A methionine on one of the target's helices sits amid a patch of mostly nonpolar side chains, with a charged loop nearby. The target is a DUF982 domain-containing protein from the Rhizobium/Agrobacterium group, and the binder is a nanobody. Every structure and binding effect here is a computational prediction, not a measurement.

Target sequence: MIIQKSDRCADVVWAEPVMIQLRQGEPEKISGPLQALNCLAQRWPEAEGEQYWKAKKLCMAALGERIPCAGVRDAFVAAAAEAHMLVTRN

Starting nanobody: QVQLVESGGGLVQAEGSLRLSCLVSGDVNFYIYAGWYRQAPGKQREFVARINVFGEIEYADSVRGRFTISKDNSKKTLYLQMGSLQPEDTAVYYCRLYGRRDYWGQGTQVTVSS

A model of the two together, with the target as the first chain:
Amino acid sequence: MIIQKSDRCADVVWAEPVMIQLRQGEPEKISGPLQALNCLAQRWPEAEGEQYWKAKKLCMAALGERIPCAGVRDAFVAAAAEAHMLVTRN
Amino acid sequence: QVQLVESGGGLVQAEGSLRLSCLVSGDVNFYIYAGWYRQAPGKQREFVARINVFGEIEYADSVRGRFTISKDNSKKTLYLQMGSLQPEDTAVYYCRLYGRRDYWGQGTQVTVSS
Repeated sequence: MIIQKSDRCADVVWAEPVMIQLRQGEPEKISGPLQALNCLAQRWPEAEGEQYWKAKKLCMAALGERIPCAGVRDAFVAAAAEAHMLVTRN
Repeated sequence: QVQLVESGGGLVQAEGSLRLSCLVSGDVNFYIYAGWYRQAPGKQREFVARINVFGEIEYADSVRGRFTISKDNSKKTLYLQMGSLQPEDTAVYYCRLYGRRDYWGQGTQVTVSS
């Protein structure tokens, strides 16, 4: 039996979702690179900042399959922390 | 189910203009690019123009300055305004929505006569 894996970054689901808190509303779970990209594009408060631009660049490159999908979660976490949107349990 | 339907193709004289439309139907939650590709007889399909989810636009060098991509989210429609058309632009033009899935339209013929 051969297991056919999906290497598409758009299909990646993170084992540990990233929890974010928008200025208003309930905390939201971001579970993968495609959701992260759309969050960066549509719901980022100022759409600026060093970590935001790094996350945008990395997400676009990885989802466009020019680089591996590794590191997208960490870049998104850093952007969320920079924007004061990262929810940590402790 | 997502469907893409192109319209606006036809026969036009060189230096003329056409506006292509691509109507998106169905539930499209997430995407990376929306764009236009073309395929001339006997050639491989080639990139023409695309707009990403941030609104950033990219053109093939062969159409830059002559073609303009745009979208109207309220009408769920992607447009390609084609100006200064040349016989080399003759092709079937395809609308594409790329993201979790890769959706293509059926294509619309553009023929530019000299």

Residues are numbered sequentially along each chain, without antibody conventions. Each candidate is compared with the reference, the best design so far, which is initially the starting nanobody.

We begin with I32T+F54L. In the binder's CDR1, I32 packs against target L34, L37, M60 and L63, while F54 in CDR2 lies among target L37, L40, A41, K56 and M60. With these mutations, the target is predicted to be engaged far less well. No reliable complex emerges. Both side chains shrink and one turns polar, probably leaving the patch poorly covered.

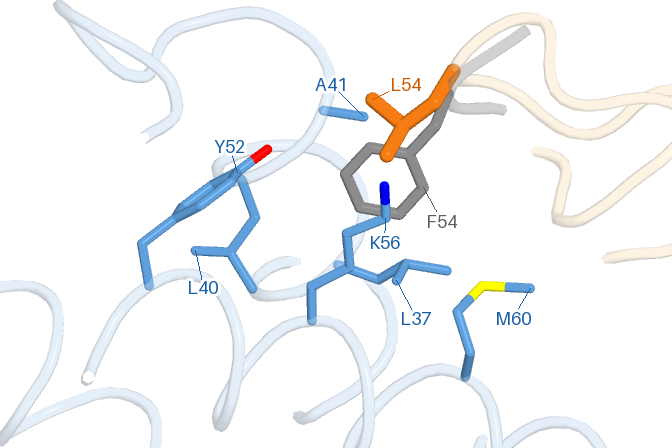
F54L laid onto the reference pose near target L37, L40 and M60, with the old side chain gray, the new one orange and target residues blue. Throughout, dashed lines are the polar contacts of just the one model drawn; the discussion ignores those that don't recur across predictions.

F54V+R100Y changes the same phenylalanine and a CDR3 arginine that hydrogen-bonds with target R8 and A10. In silico, the pair should lower affinity sharply. The binder's placement becomes uncertain. Valine offers much less surface than a ring, though losing the arginine may also matter.

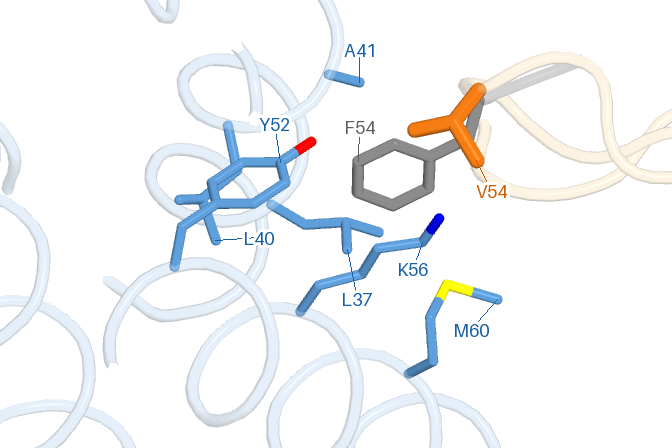
F54V overlaid on the reference pose, beside target L37, A41 and M60.

Y31D replaces a CDR1 tyrosine that only grazes target L34, L37 and N38. Following this mutation, the binder is expected to bind much more weakly, and it has no dependable pose. Such light contacts hardly explain that; perhaps the ring supports the loop's shape.

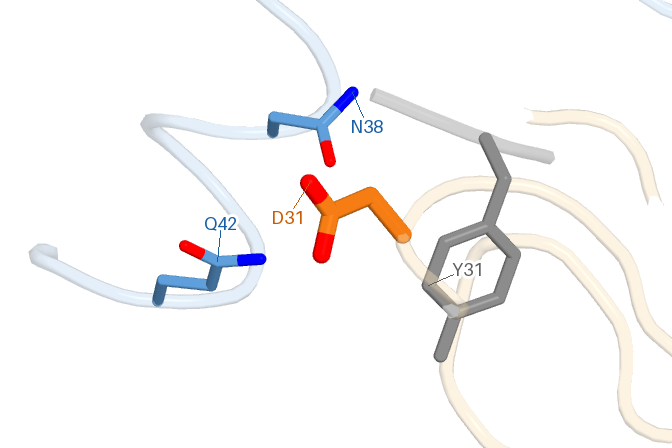
Y31D superimposed on the reference pose, near target N38 and Q42.

Y33R+F54L alters binder Y33, which rests against target M60, along with F54 in its nonpolar pocket. This variant is predicted to bind far worse. Its position on the target is unresolved. Either a charge beside the methionine or an underfilled pocket could be responsible.

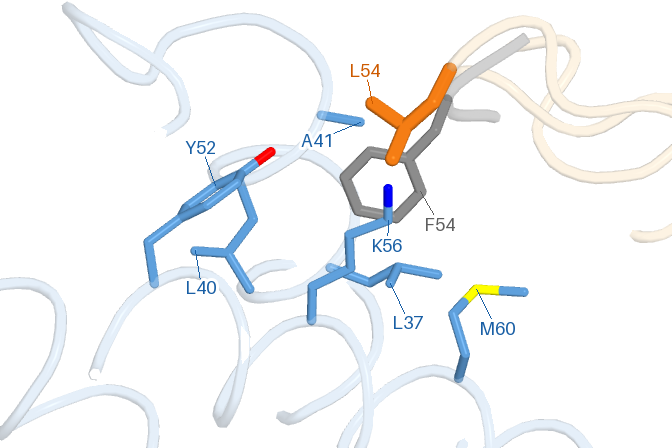
F54L placed on the reference pose, among target L37, L40, K56 and M60.

In F30N+I57T, binder F30 lies against target L34, Q35 and N38, while I57 has no lasting contact. The computed effect on binding is favorable, and both mutations enter the reference. Binder N30 keeps the same neighbors, although I32 loses touch with target M60. An amide may suit this partly polar spot, but its contribution cannot be separated from that of T57.

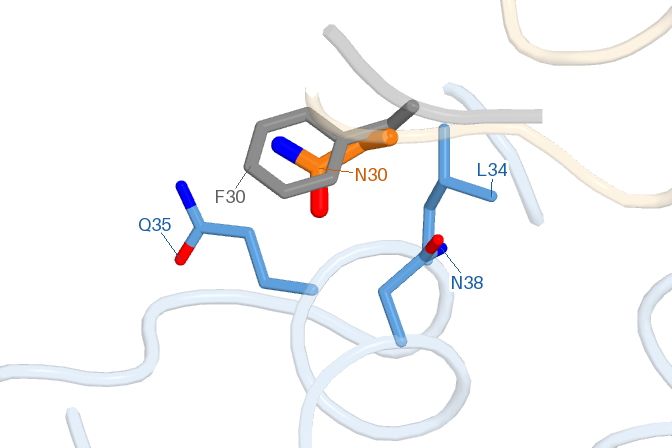
F30N beside target L34, Q35 and N38.

F54Y adds a hydroxyl to the binder ring enclosed by target L37, L40, A41, K56 and M60. The predicted outcome is a steep decline, with no trustworthy binding arrangement. Since this mutation comes alone, it suggests a snug pocket with little room, or no hydrogen-bond partner, for an extra polar group.

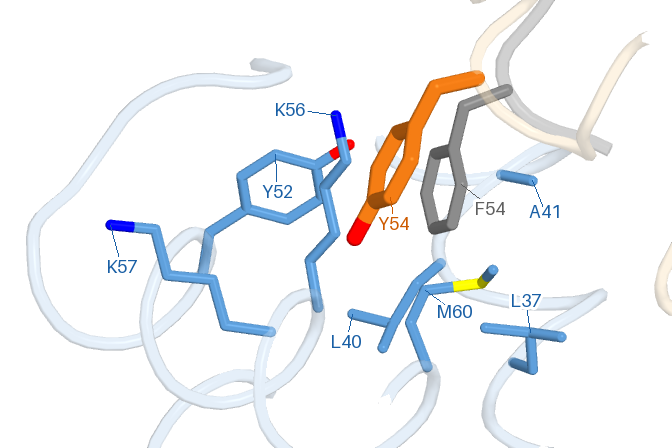
F54Y laid onto the reference pose, near target L40, Y52, K56 and M60.

G99Q+R101P changes CDR3, where G99 makes a backbone hydrogen bond with target R8 and R101 has no regular partner. With this pair, modelled engagement is far poorer. Neither new residue holds a contact, and binder R100 also loses its backbone bond to R8. Removing a flexible glycine or adding a rigid proline plausibly reshapes the loop.

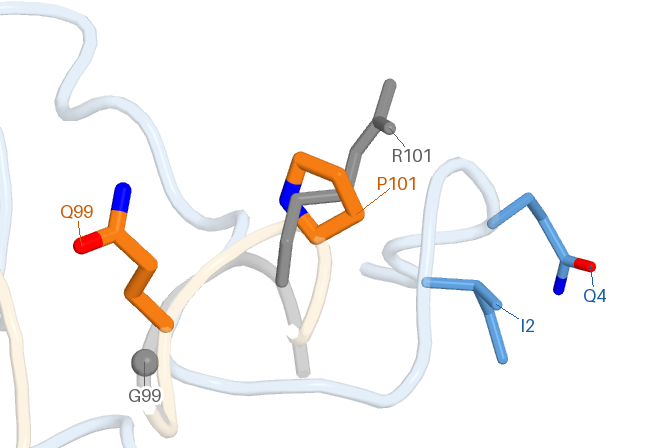
G99Q+R101P with target I2 and Q4.

I32L+G99D alters the binder isoleucine that meets target L34, L37 and L63, and the glycine bonded to target R8. In silico, affinity should fall greatly. No convincing complex forms. Aspartate might seem a natural partner for arginine, but the original bond uses the backbone, whose geometry may depend on glycine.

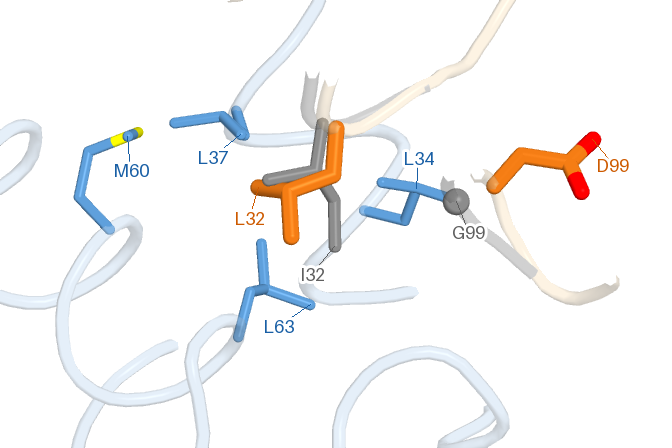
I32L+G99D, with target L34, L37, M60 and L63 drawn.

Next is Y31L+R100H. In the current reference, binder Y31 has a backbone hydrogen bond to target N38, while R100 has one to target R8 and a salt bridge with target D11. Following these mutations, predicted binding is much weaker. Binder L31 merely brushes target L37 and N38, and H100 keeps the backbone bond but loses the salt bridge. Binder Y98 gains a hydrogen bond to target E65, but binder R50 now approaches the like-charged target R66. The lost bonds and this repulsion probably outweigh the gain.

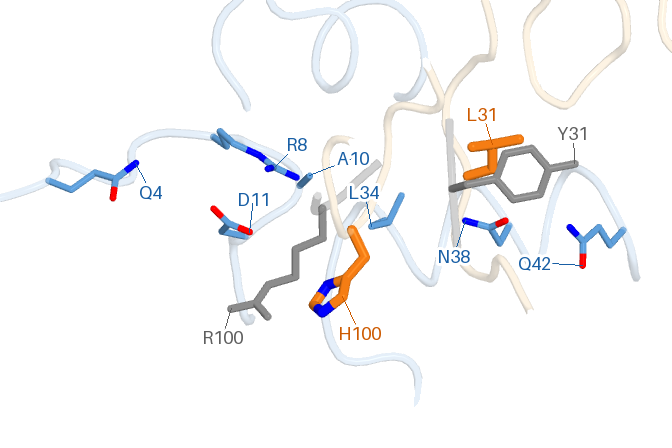
Y31L+R100H near target R8, D11 and N38.

I32L now appears alone, at the binder position touching target L34, L37 and L63. The variant is expected to bind worse. Leucine reaches target M60 and L63 but leaves L34 and L37, while binder R100 settles against L34. The two side chains are isomers, so shape is the likely issue. The loss is smaller than with I32L+G99D, suggesting that G99D carries its own cost.

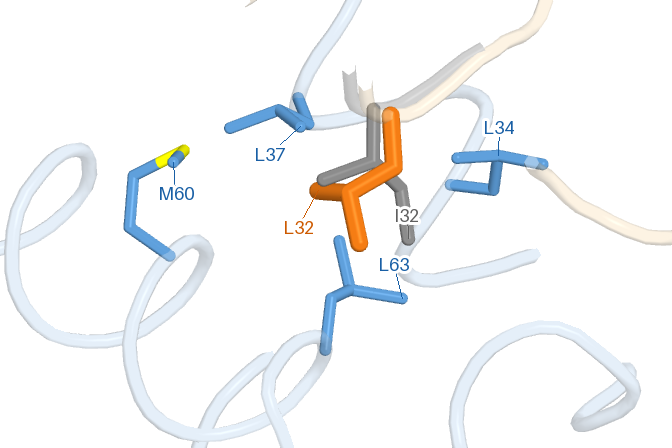
I32L among target L34, L37, M60 and L63.

Y98Q replaces a CDR3 tyrosine that hydrogen-bonds to target R8. Its predicted effect is favorable, so it is carried forward. Binder Q98 makes no persistent contact with the target. The contacts do not explain the gain, but the tyrosine's bond appears dispensable.

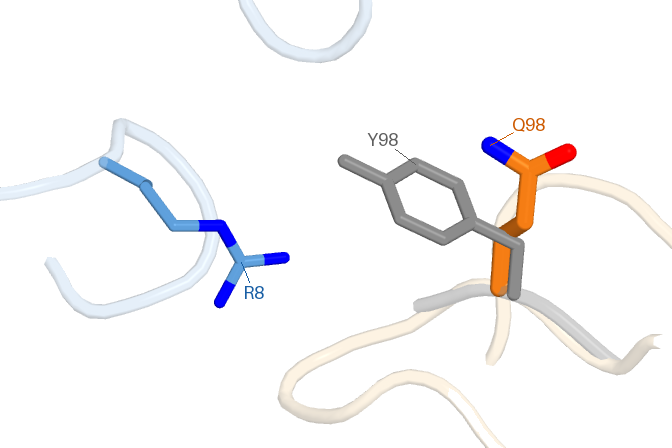
Y98Q and target R8.

F54I+E56K changes the binder's pocket-filling ring and the glutamate that forms a salt bridge with target K56. The computed outcome is a large decline. The binder finds no well-defined position. Isoleucine lacks the ring's broad face, and lysine could turn attraction into repulsion, so either may contribute.

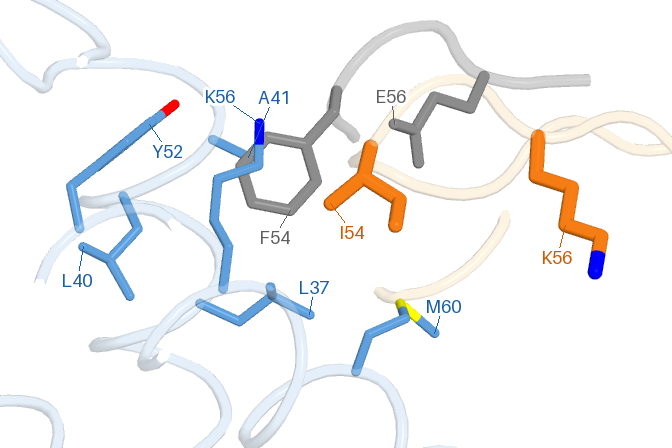
F54I+E56K, with target L37, L40, K56 and M60 drawn.

V53Q replaces a CDR2 valine nestled against target L37 and A41. With it in place, the target is predicted to be held far less well. The glutamine still touches A41 and hydrogen-bonds to target N38 and Q42, and binder N29 gains a backbone bond to N38. However, binder Y31 loses its bond to N38, and I32 leaves target L34 and L37. The new polar contacts seem to come at the expense of CDR1's fit.

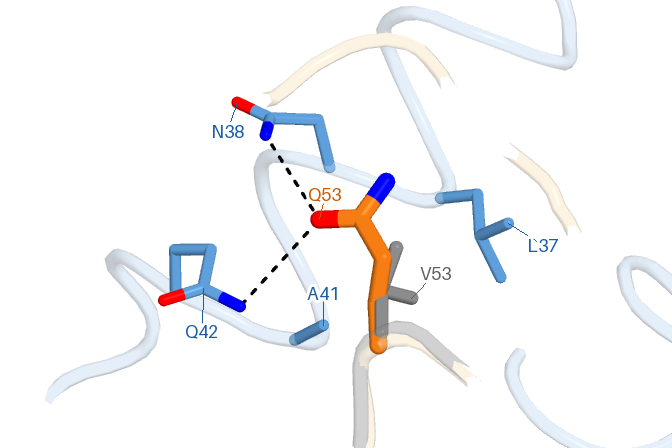
V53Q beside target L37, N38, A41 and Q42.

I32Q+Y33I changes neighbors in CDR1: I32 here touches target L34, L37, M60 and L63, and Y33 touches M60. In silico, the pair should reduce affinity greatly. Binder Q32 retains only L63, packing against it and hydrogen-bonding to its backbone, while I33 has no stable contact. Binder N52 also leaves M60. Uncovering the methionine and nearby leucines is the likely cost.

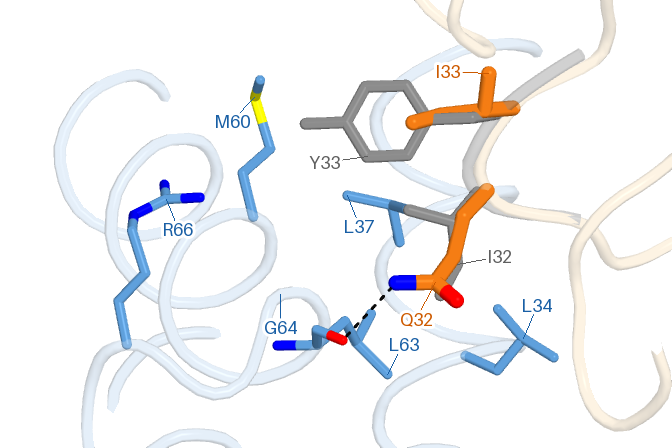
I32Q+Y33I near target L34, L37, M60 and L63.

Y33V+V53I alters the binder tyrosine against target M60 and the valine against target L37 and A41. Following these mutations, modelled binding is much weaker. Binder V33 no longer reaches the target, while I53 keeps its position's partners and adds target N38 and Q42. The lost methionine contact is a plausible cause, though crowding by isoleucine is possible too.

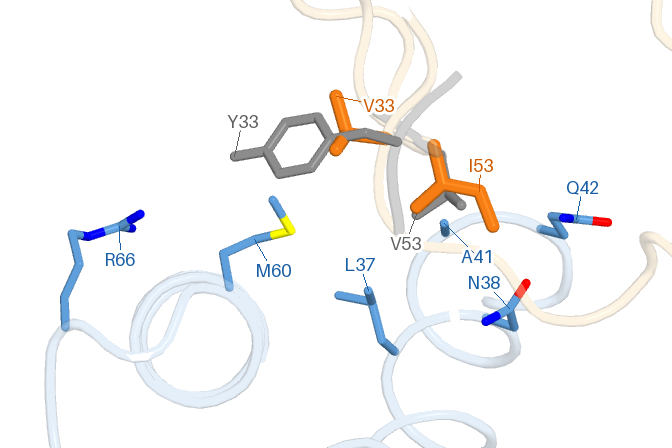
Y33V+V53I with target L37, A41, Q42 and M60.

N29P+A34M changes two CDR1 residues, neither in sustained contact with the target. This variant is predicted to bind better and becomes the reference. The new residues also stay off the target, but binder V53 gains contact with target N38. Proline may stiffen the loop, or methionine may improve internal packing; the pair does not tell us which.

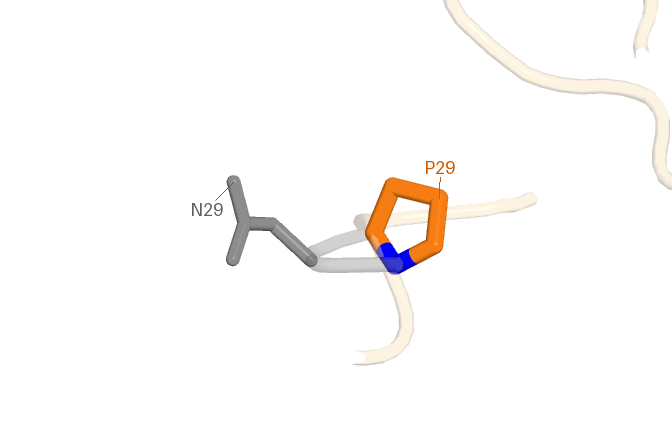
N29P, with no target residue close enough to draw.

The best design overall carries N29P+F30N+A34M+I57T+Y98Q. It is predicted to bind far better than the starting nanobody, with a confidently modelled interface.

Final nanobody: QVQLVESGGGLVQAEGSLRLSCLVSGDVPNYIYMGWYRQAPGKQREFVARINVFGETEYADSVRGRFTISKDNSKKTLYLQMGSLQPEDTAVYYCRLQGRRDYWGQGTQVTVSS

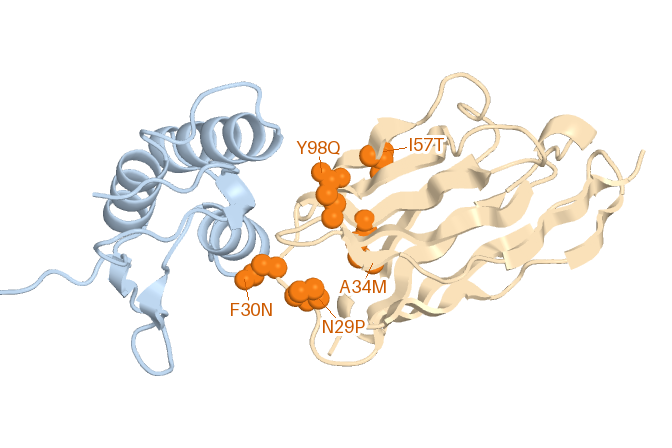
The final complex, with the target pale blue, the binder pale orange and side chains that differ from the start as orange spheres.

For this target, the predictions favor close nonpolar packing around its L37, A41, M60 and L63. On the binder, that means phenylalanine at 54, isoleucine at 32 and a compact valine at 53, with Y33 and N52 covering the methionine. Around this core, they favor keeping binder Y31 beside target N38, binder E56 opposite target K56, and binder G99 and R100 on the loop bearing target R8 and D11. Support for Y33, E56, G99 and R100 comes only from paired mutations.

The predictions argue against a hydroxyl or smaller side chain at binder position 54, polar replacements at 32 or 53, and changes that disrupt CDR3's backbone bonds. The predicted gains come at the edge of the site or outside it, from mutations that leave the central side chains in place.